# Fitting a nanobody to a pyocin large subunit

A phenylalanine sits in a loop of our target, the bacterial pyocin large subunit, offering its flat, oily ring to a binder. The surrounding site mixes aliphatic side chains, glycines and charges. The starting binder is a nanobody of 121 residues.

Target sequence (possibly a single domain): MSLGYFLRVGDSTTCGGKILIGDPTLQWYGVFAAREGDMVSCGNYPGIFKVSGGVAATFDEGQALAGSLDSFSSCPCQAKFIPTILDSYSKD

Starting nanobody: QVQLQESGGGLVQPGGSLRLSCAASGRILSYDAMSWFRQAPGKEREFVATAISAGGTTFYADSVQGRFTVSRDNAKNTVYLQMNSLKPEDTAVYYCAIIRRSGSYDYDVYWGQGTQVTVSS

All structures and binding effects here are computed, not measured, and could be mistaken. Each mutant is made from the running best and compared with it. Edited residues always belong to the nanobody, whose numbering is sequential rather than following an antibody scheme.

## Phe59 to Leu and Tyr105 to Phe

Phe59, in CDR2, lies against target Val9, Gly10, Lys18 and Leu20. Tyr105, in CDR3, contacts target Glu36, Gly37 and Gln63, and its backbone hydrogen-bonds to target Lys50. How do these edits change binding?

Result: They erode predicted binding, and no reliable pose emerges. Losing either a ring or a hydroxyl could be responsible.

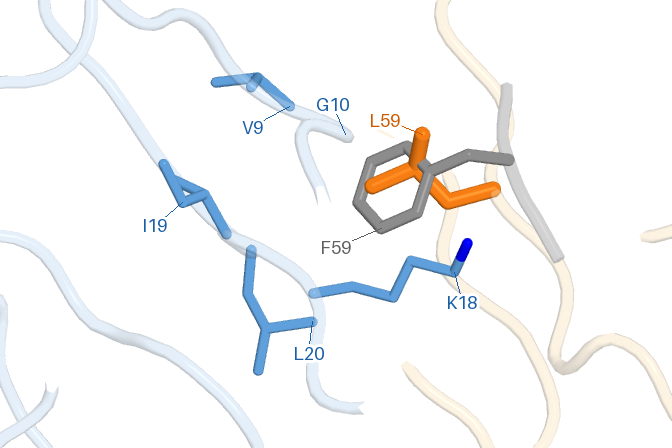
Phe59 to Leu near target Val9, Lys18 and Leu20, with the old side chain gray, the new one orange and target residues blue. Each close-up shows one of several predicted models, with close polar atoms joined by dashes; the text goes by what most predictions agree on, which may be fewer bonds.

## Thr57 to Arg

Thr57, in CDR2, grazes target Gly30 and Val31. What is the net effect of arginine here?

Result: A large predicted loss, with no trustworthy pose. A long, charged side chain probably suits this nonpolar spot poorly.

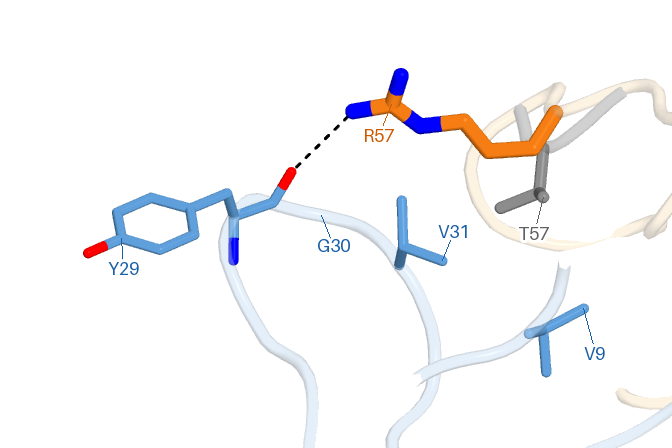
Thr57 to Arg near target Val9, Gly30 and Val31.

## Arg100 to Tyr

Arg100, in CDR3, only brushes target Ile21. Is binding better with tyrosine?

Result: No, it is predicted to be far worse, and the nanobody's placement becomes uncertain. So faint a contact does not explain the loss.

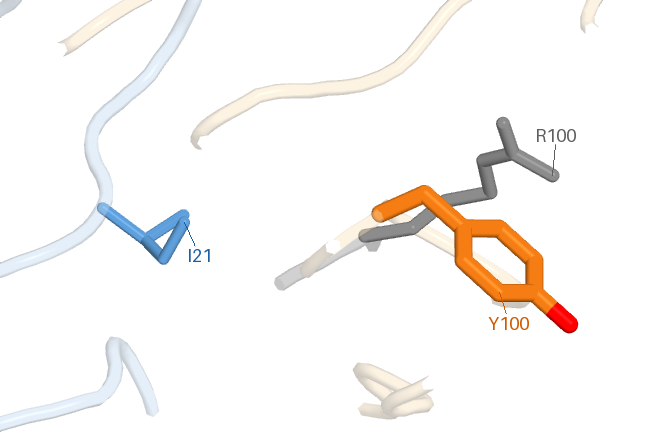
Arg100 to Tyr beside target Ile21.

## Arg100 to Ile and Arg101 to Val

Arg100 skims target Ile21, while Arg101 forms a salt bridge with target Asp23 and sits near the like charge of target Arg35. What does replacing both do to binding?

Result: It sharply erodes modelled binding and leaves no dependable pose. Arg100 may matter to the loop's shape, but this pair cannot assign blame.

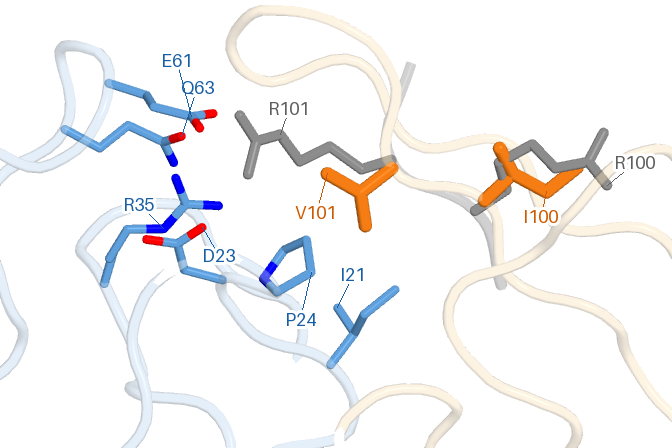
Arg100 to Ile and Arg101 to Val, laid onto the earlier design's pose, near target Ile21, Asp23 and Arg35.

## Thr50 to Leu and Ser104 to Leu

Thr50, in CDR2, lightly touches target Leu20. The backbone of Ser104, in CDR3, hydrogen-bonds to target Gln63. What is the net effect of two leucines?

Result: A large computed loss, without a convincing pose. Either larger side chain might crowd its surroundings.

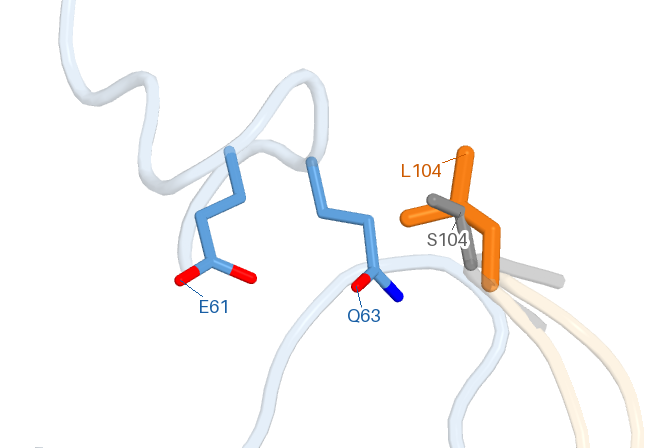
Ser104 to Leu near target Glu61 and Gln63.

## Ser104 to Ile

Ser104 still has its backbone hydrogen bond to target Gln63. Is binding better with isoleucine?

Result: Better, yes, in the prediction, and this becomes the running best. Ile104 trades that bond for light contact with target Glu61, Gly62 and Gln63, while neighboring Tyr105 gains a hydrogen bond to target Glu36. The β-branched side chain may help by steadying the loop.

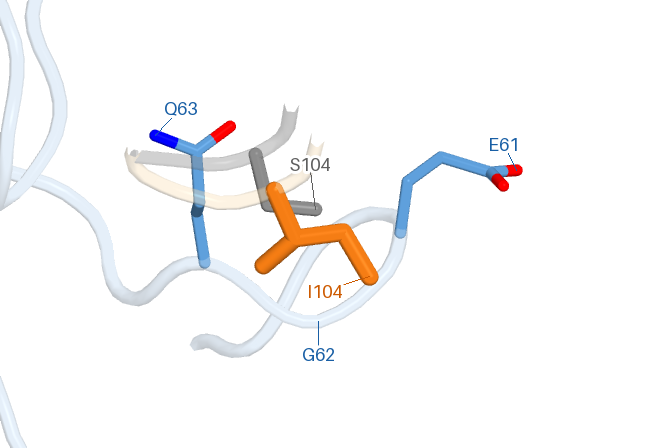
Ser104 to Ile beside target Glu61, Gly62 and Gln63.

## Arg100 to Tyr alongside Ile104

In the running best, Arg100 makes only glancing contact with target Ile21. How does tyrosine change binding in this setting?

Result: It again erodes predicted binding severely, with no credible pose. The repeat suggests a role for arginine that its contacts do not reveal.

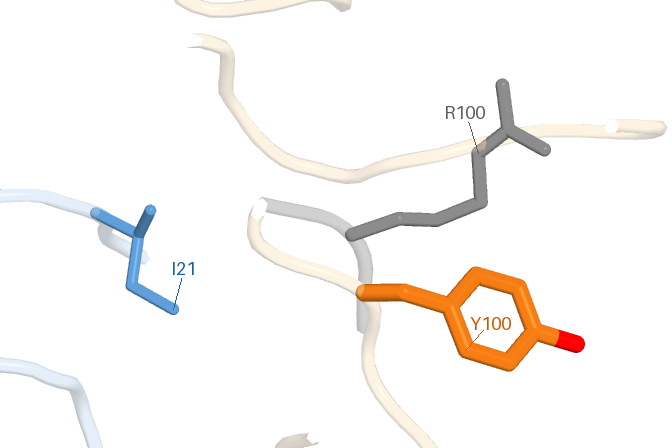
Arg100 to Tyr next to target Ile21.

## Phe59 to Glu

Phe59 now covers target Val9, Gly10, Lys18, Ile19 and Leu20. What is the net effect of glutamate?

Result: A large predicted loss, and the pose is unresolved. Despite the nearby lysine, this patch probably wants a nonpolar cover, and burying a carboxylate is costly.

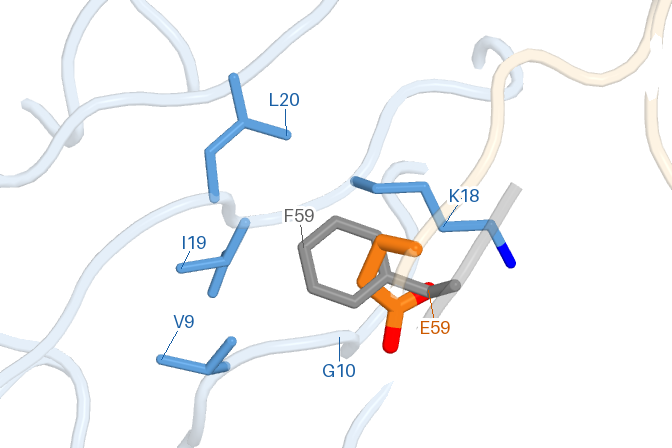
Phe59 to Glu near target Val9, Lys18 and Leu20.

## Tyr105 to Glu

Tyr105 hydrogen-bonds to target Glu36 and rests against it, Gly37 and Gln63. Is binding better with glutamate?

Result: Not better; it is predicted to be about the same, so the edit is dropped. Glu105 keeps the contacts with target Gly37 and Gln63 and makes a backbone hydrogen bond to target Lys50. These may offset its like charge near target Glu36 and a lost contact between nanobody Ala33 and target Ile21.

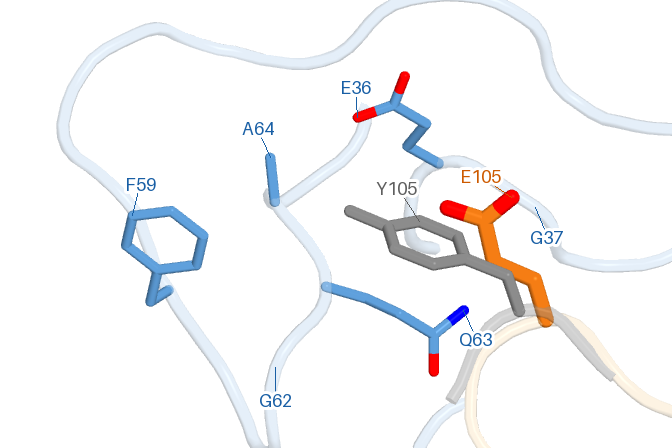
Tyr105 to Glu near target Glu36, Gly37 and Gln63.

## Phe59 to Trp and Tyr107 to Phe

Phe59 covers the patch around target Val9 and Leu20. Tyr107, in CDR3, nestles against target Ile21, Asp38 and Met39 and hydrogen-bonds to Asp38. How does the pair change binding?

Result: It greatly erodes modelled binding, and no pose can be trusted. The bulkier ring, the missing hydroxyl or both could be at fault.

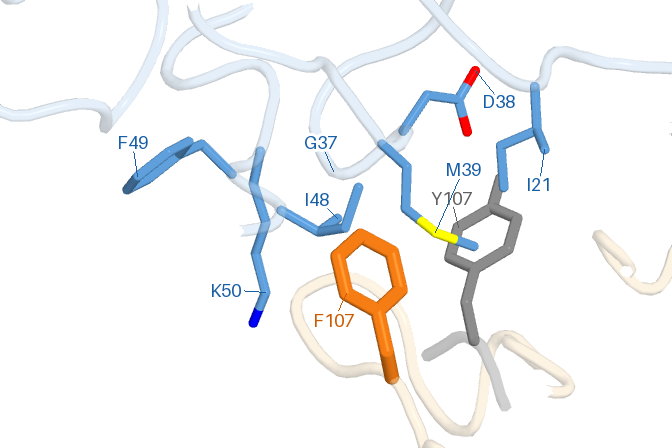
Tyr107 to Phe near target Ile21, Asp38 and Met39.

## Tyr31 to Ser and Ala54 to Leu

Tyr31, in CDR1, leans on target Pro24 and Phe32, the ring we opened with. Ala54, in CDR2, just reaches that ring. What is the net effect of these edits?

Result: A predicted gain, and both join the running best. Ser31 still contacts both target residues, and Leu54 presses against Phe32, although nanobody Ala33, Ile52 and Ile99 lose contacts with target Ile21, Val9 and Leu20, respectively. Leucine plausibly covers the ring better, but neither edit is tested alone.

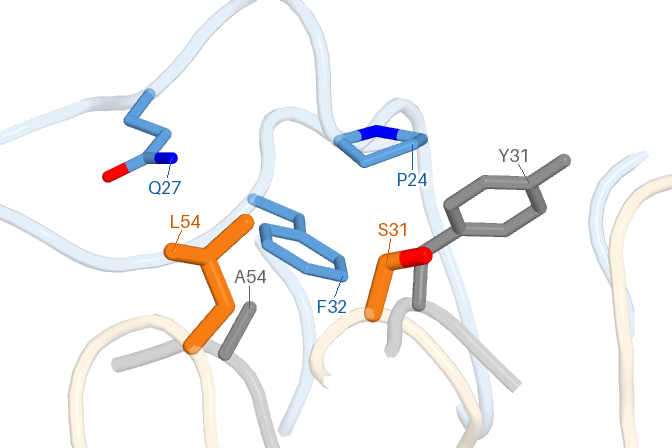
Tyr31 to Ser and Ala54 to Leu around target Pro24 and Phe32.

## Thr57 to Ile

Thr57 sits at the fringe of target Val9, Gly30 and Val31. Is binding better with isoleucine?

Result: No, computed binding is essentially unchanged, and threonine stays. Ile57 settles against target Val31 and Phe32. A compact, branched residue seems acceptable where arginine is not, but the added contact brings no evident benefit.

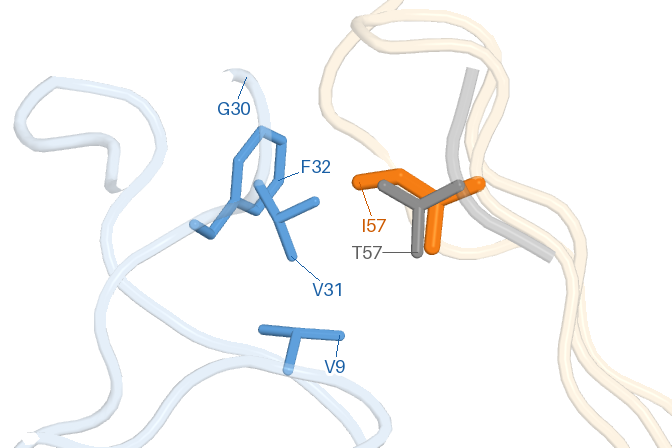
Thr57 to Ile beside target Val31 and Phe32.

## Arg101 to Val

Arg101 now forms salt bridges with target Asp23 and Glu61, still close to target Arg35. How does valine change binding?

Result: It boosts predicted binding greatly and is carried forward. Val101 rests on target Pro24, and nanobody Tyr105 gains a hydrogen bond to target Glu36, a backbone one to Gln63 and contact with Gly37. Relieving repulsion and adding nonpolar contact may outweigh the salt bridges. This also casts suspicion on Ile100 in the earlier pair, though the background differs.

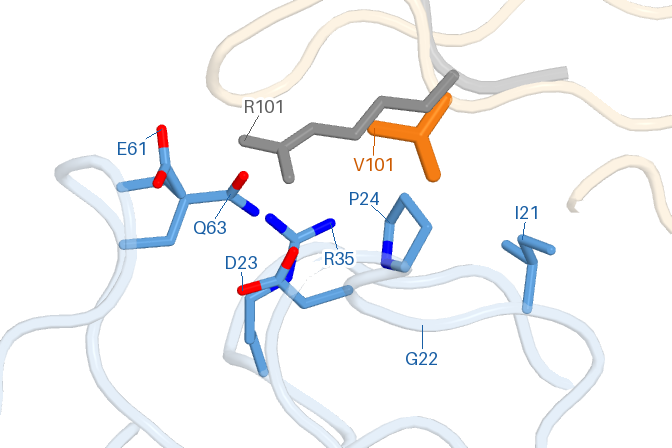
Arg101 to Val near target Asp23, Pro24, Arg35 and Glu61.

## Phe59 to Trp

Phe59 spans target Val9, Gly10, Lys18, Ile19 and Leu20. What is the net effect of tryptophan alone?

Result: A large predicted loss. Trp59 keeps only target Val9 and Gly10, and new contacts from nanobody Ala33 and Val101 to target Ile21 do not compensate. The larger ring apparently cannot sit as phenylalanine does.

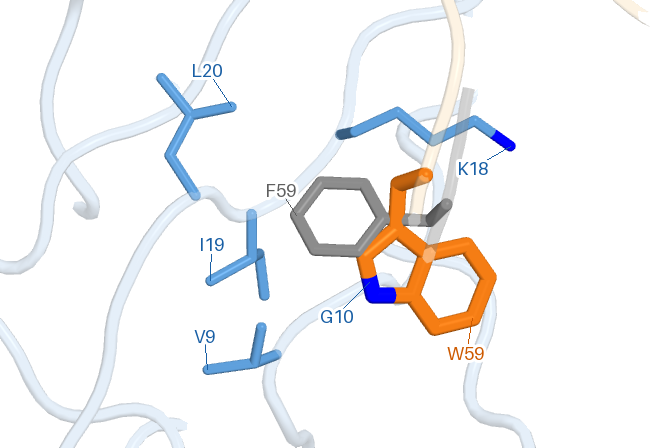
Phe59 to Trp near target Val9, Gly10 and Leu20.

## Phe59 to Asn and Val101 to Gly

Phe59 occupies the same patch, and Val101 contacts target Pro24. Is binding better with these smaller residues?

Result: No, it is modelled as far worse. Asn59 holds only target Gly10, and Gly101 scarcely reaches target Ile21. Nanobody Ala33 and Ile52 gain contacts, but Ile104 loses one, and Tyr105 and Tyr107 each lose a hydrogen bond. Reduced nonpolar cover and a looser CDR3 could both contribute.

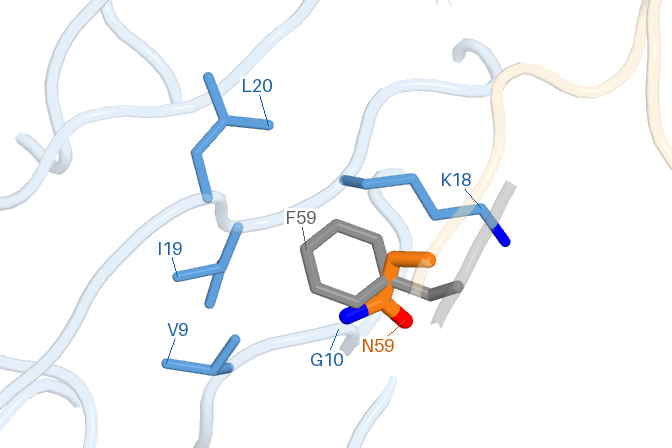
Phe59 to Asn near target Val9, Gly10 and Leu20.

## Ile52 to Phe

Ile52, in CDR2, lies against target Phe32. How does phenylalanine change binding?

Result: It strongly erodes predicted binding, even though Phe52 touches target Val9 and Ile21 as well as Phe32. The contacts do not explain this, though crowding is possible.

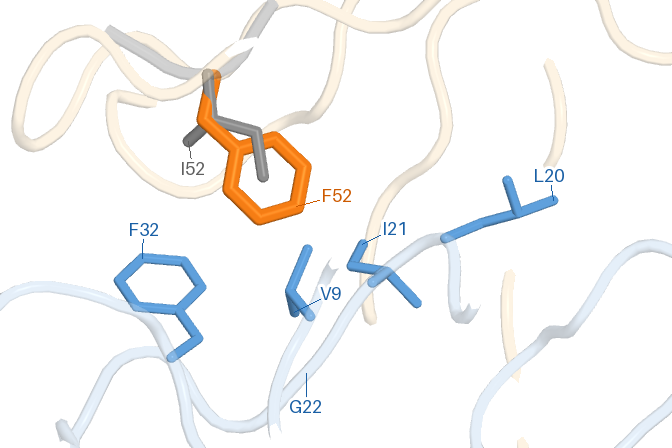
Ile52 to Phe among target Val9, Ile21 and Phe32.

## What this target wants

The best design carries Tyr31 to Ser, Ala54 to Leu, Arg101 to Val and Ser104 to Ile. It is predicted to bind far better than the start, with a confidently modelled interface.

Final nanobody: QVQLQESGGGLVQPGGSLRLSCAASGRILSSDAMSWFRQAPGKEREFVATAISLGGTTFYADSVQGRFTVSRDNAKNTVYLQMNSLKPEDTAVYYCAIIRVSGIYDYDVYWGQGTQVTVSS

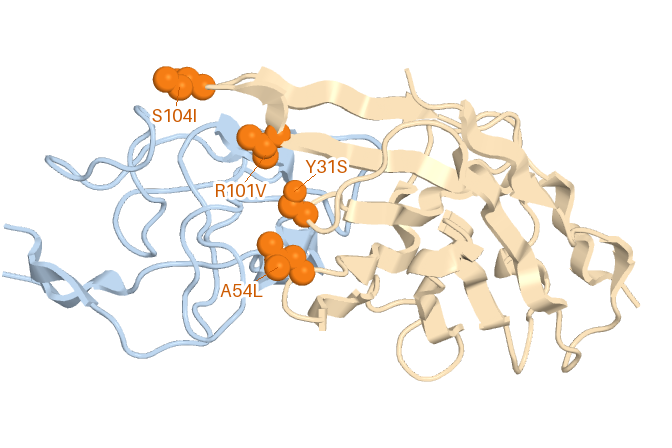
The final complex, with the target pale blue, the nanobody pale orange and side chains that differ from the start as orange spheres.

The predictions favor a close nonpolar fit. In the nanobody, they favor Phe59 across target Val9, Lys18 and Leu20, and aliphatic Ile52 and Leu54, accompanied by Ser31, around target Phe32. In CDR3 they favor β-branched residues: Val101 on target Pro24, and Ile104 by target Glu61 and Gly62. Tyr107 combines contact with target Ile21 and Met39 with hydrogen bonding to Asp38, while position 105 tolerates tyrosine or glutamate.

The modelled framework contributes too, though no mutant tests it. Nanobody Phe37 meets target Ile48, Phe47 meets target Lys18 and Leu20, and Asp62 forms a salt bridge with target Lys18.

The predictions argue against replacing nanobody Phe59 or Arg100, placing arginine at 57 or 101, or enlarging Ile52 to phenylalanine. At this site, an extra contact or salt bridge does not guarantee better predicted binding.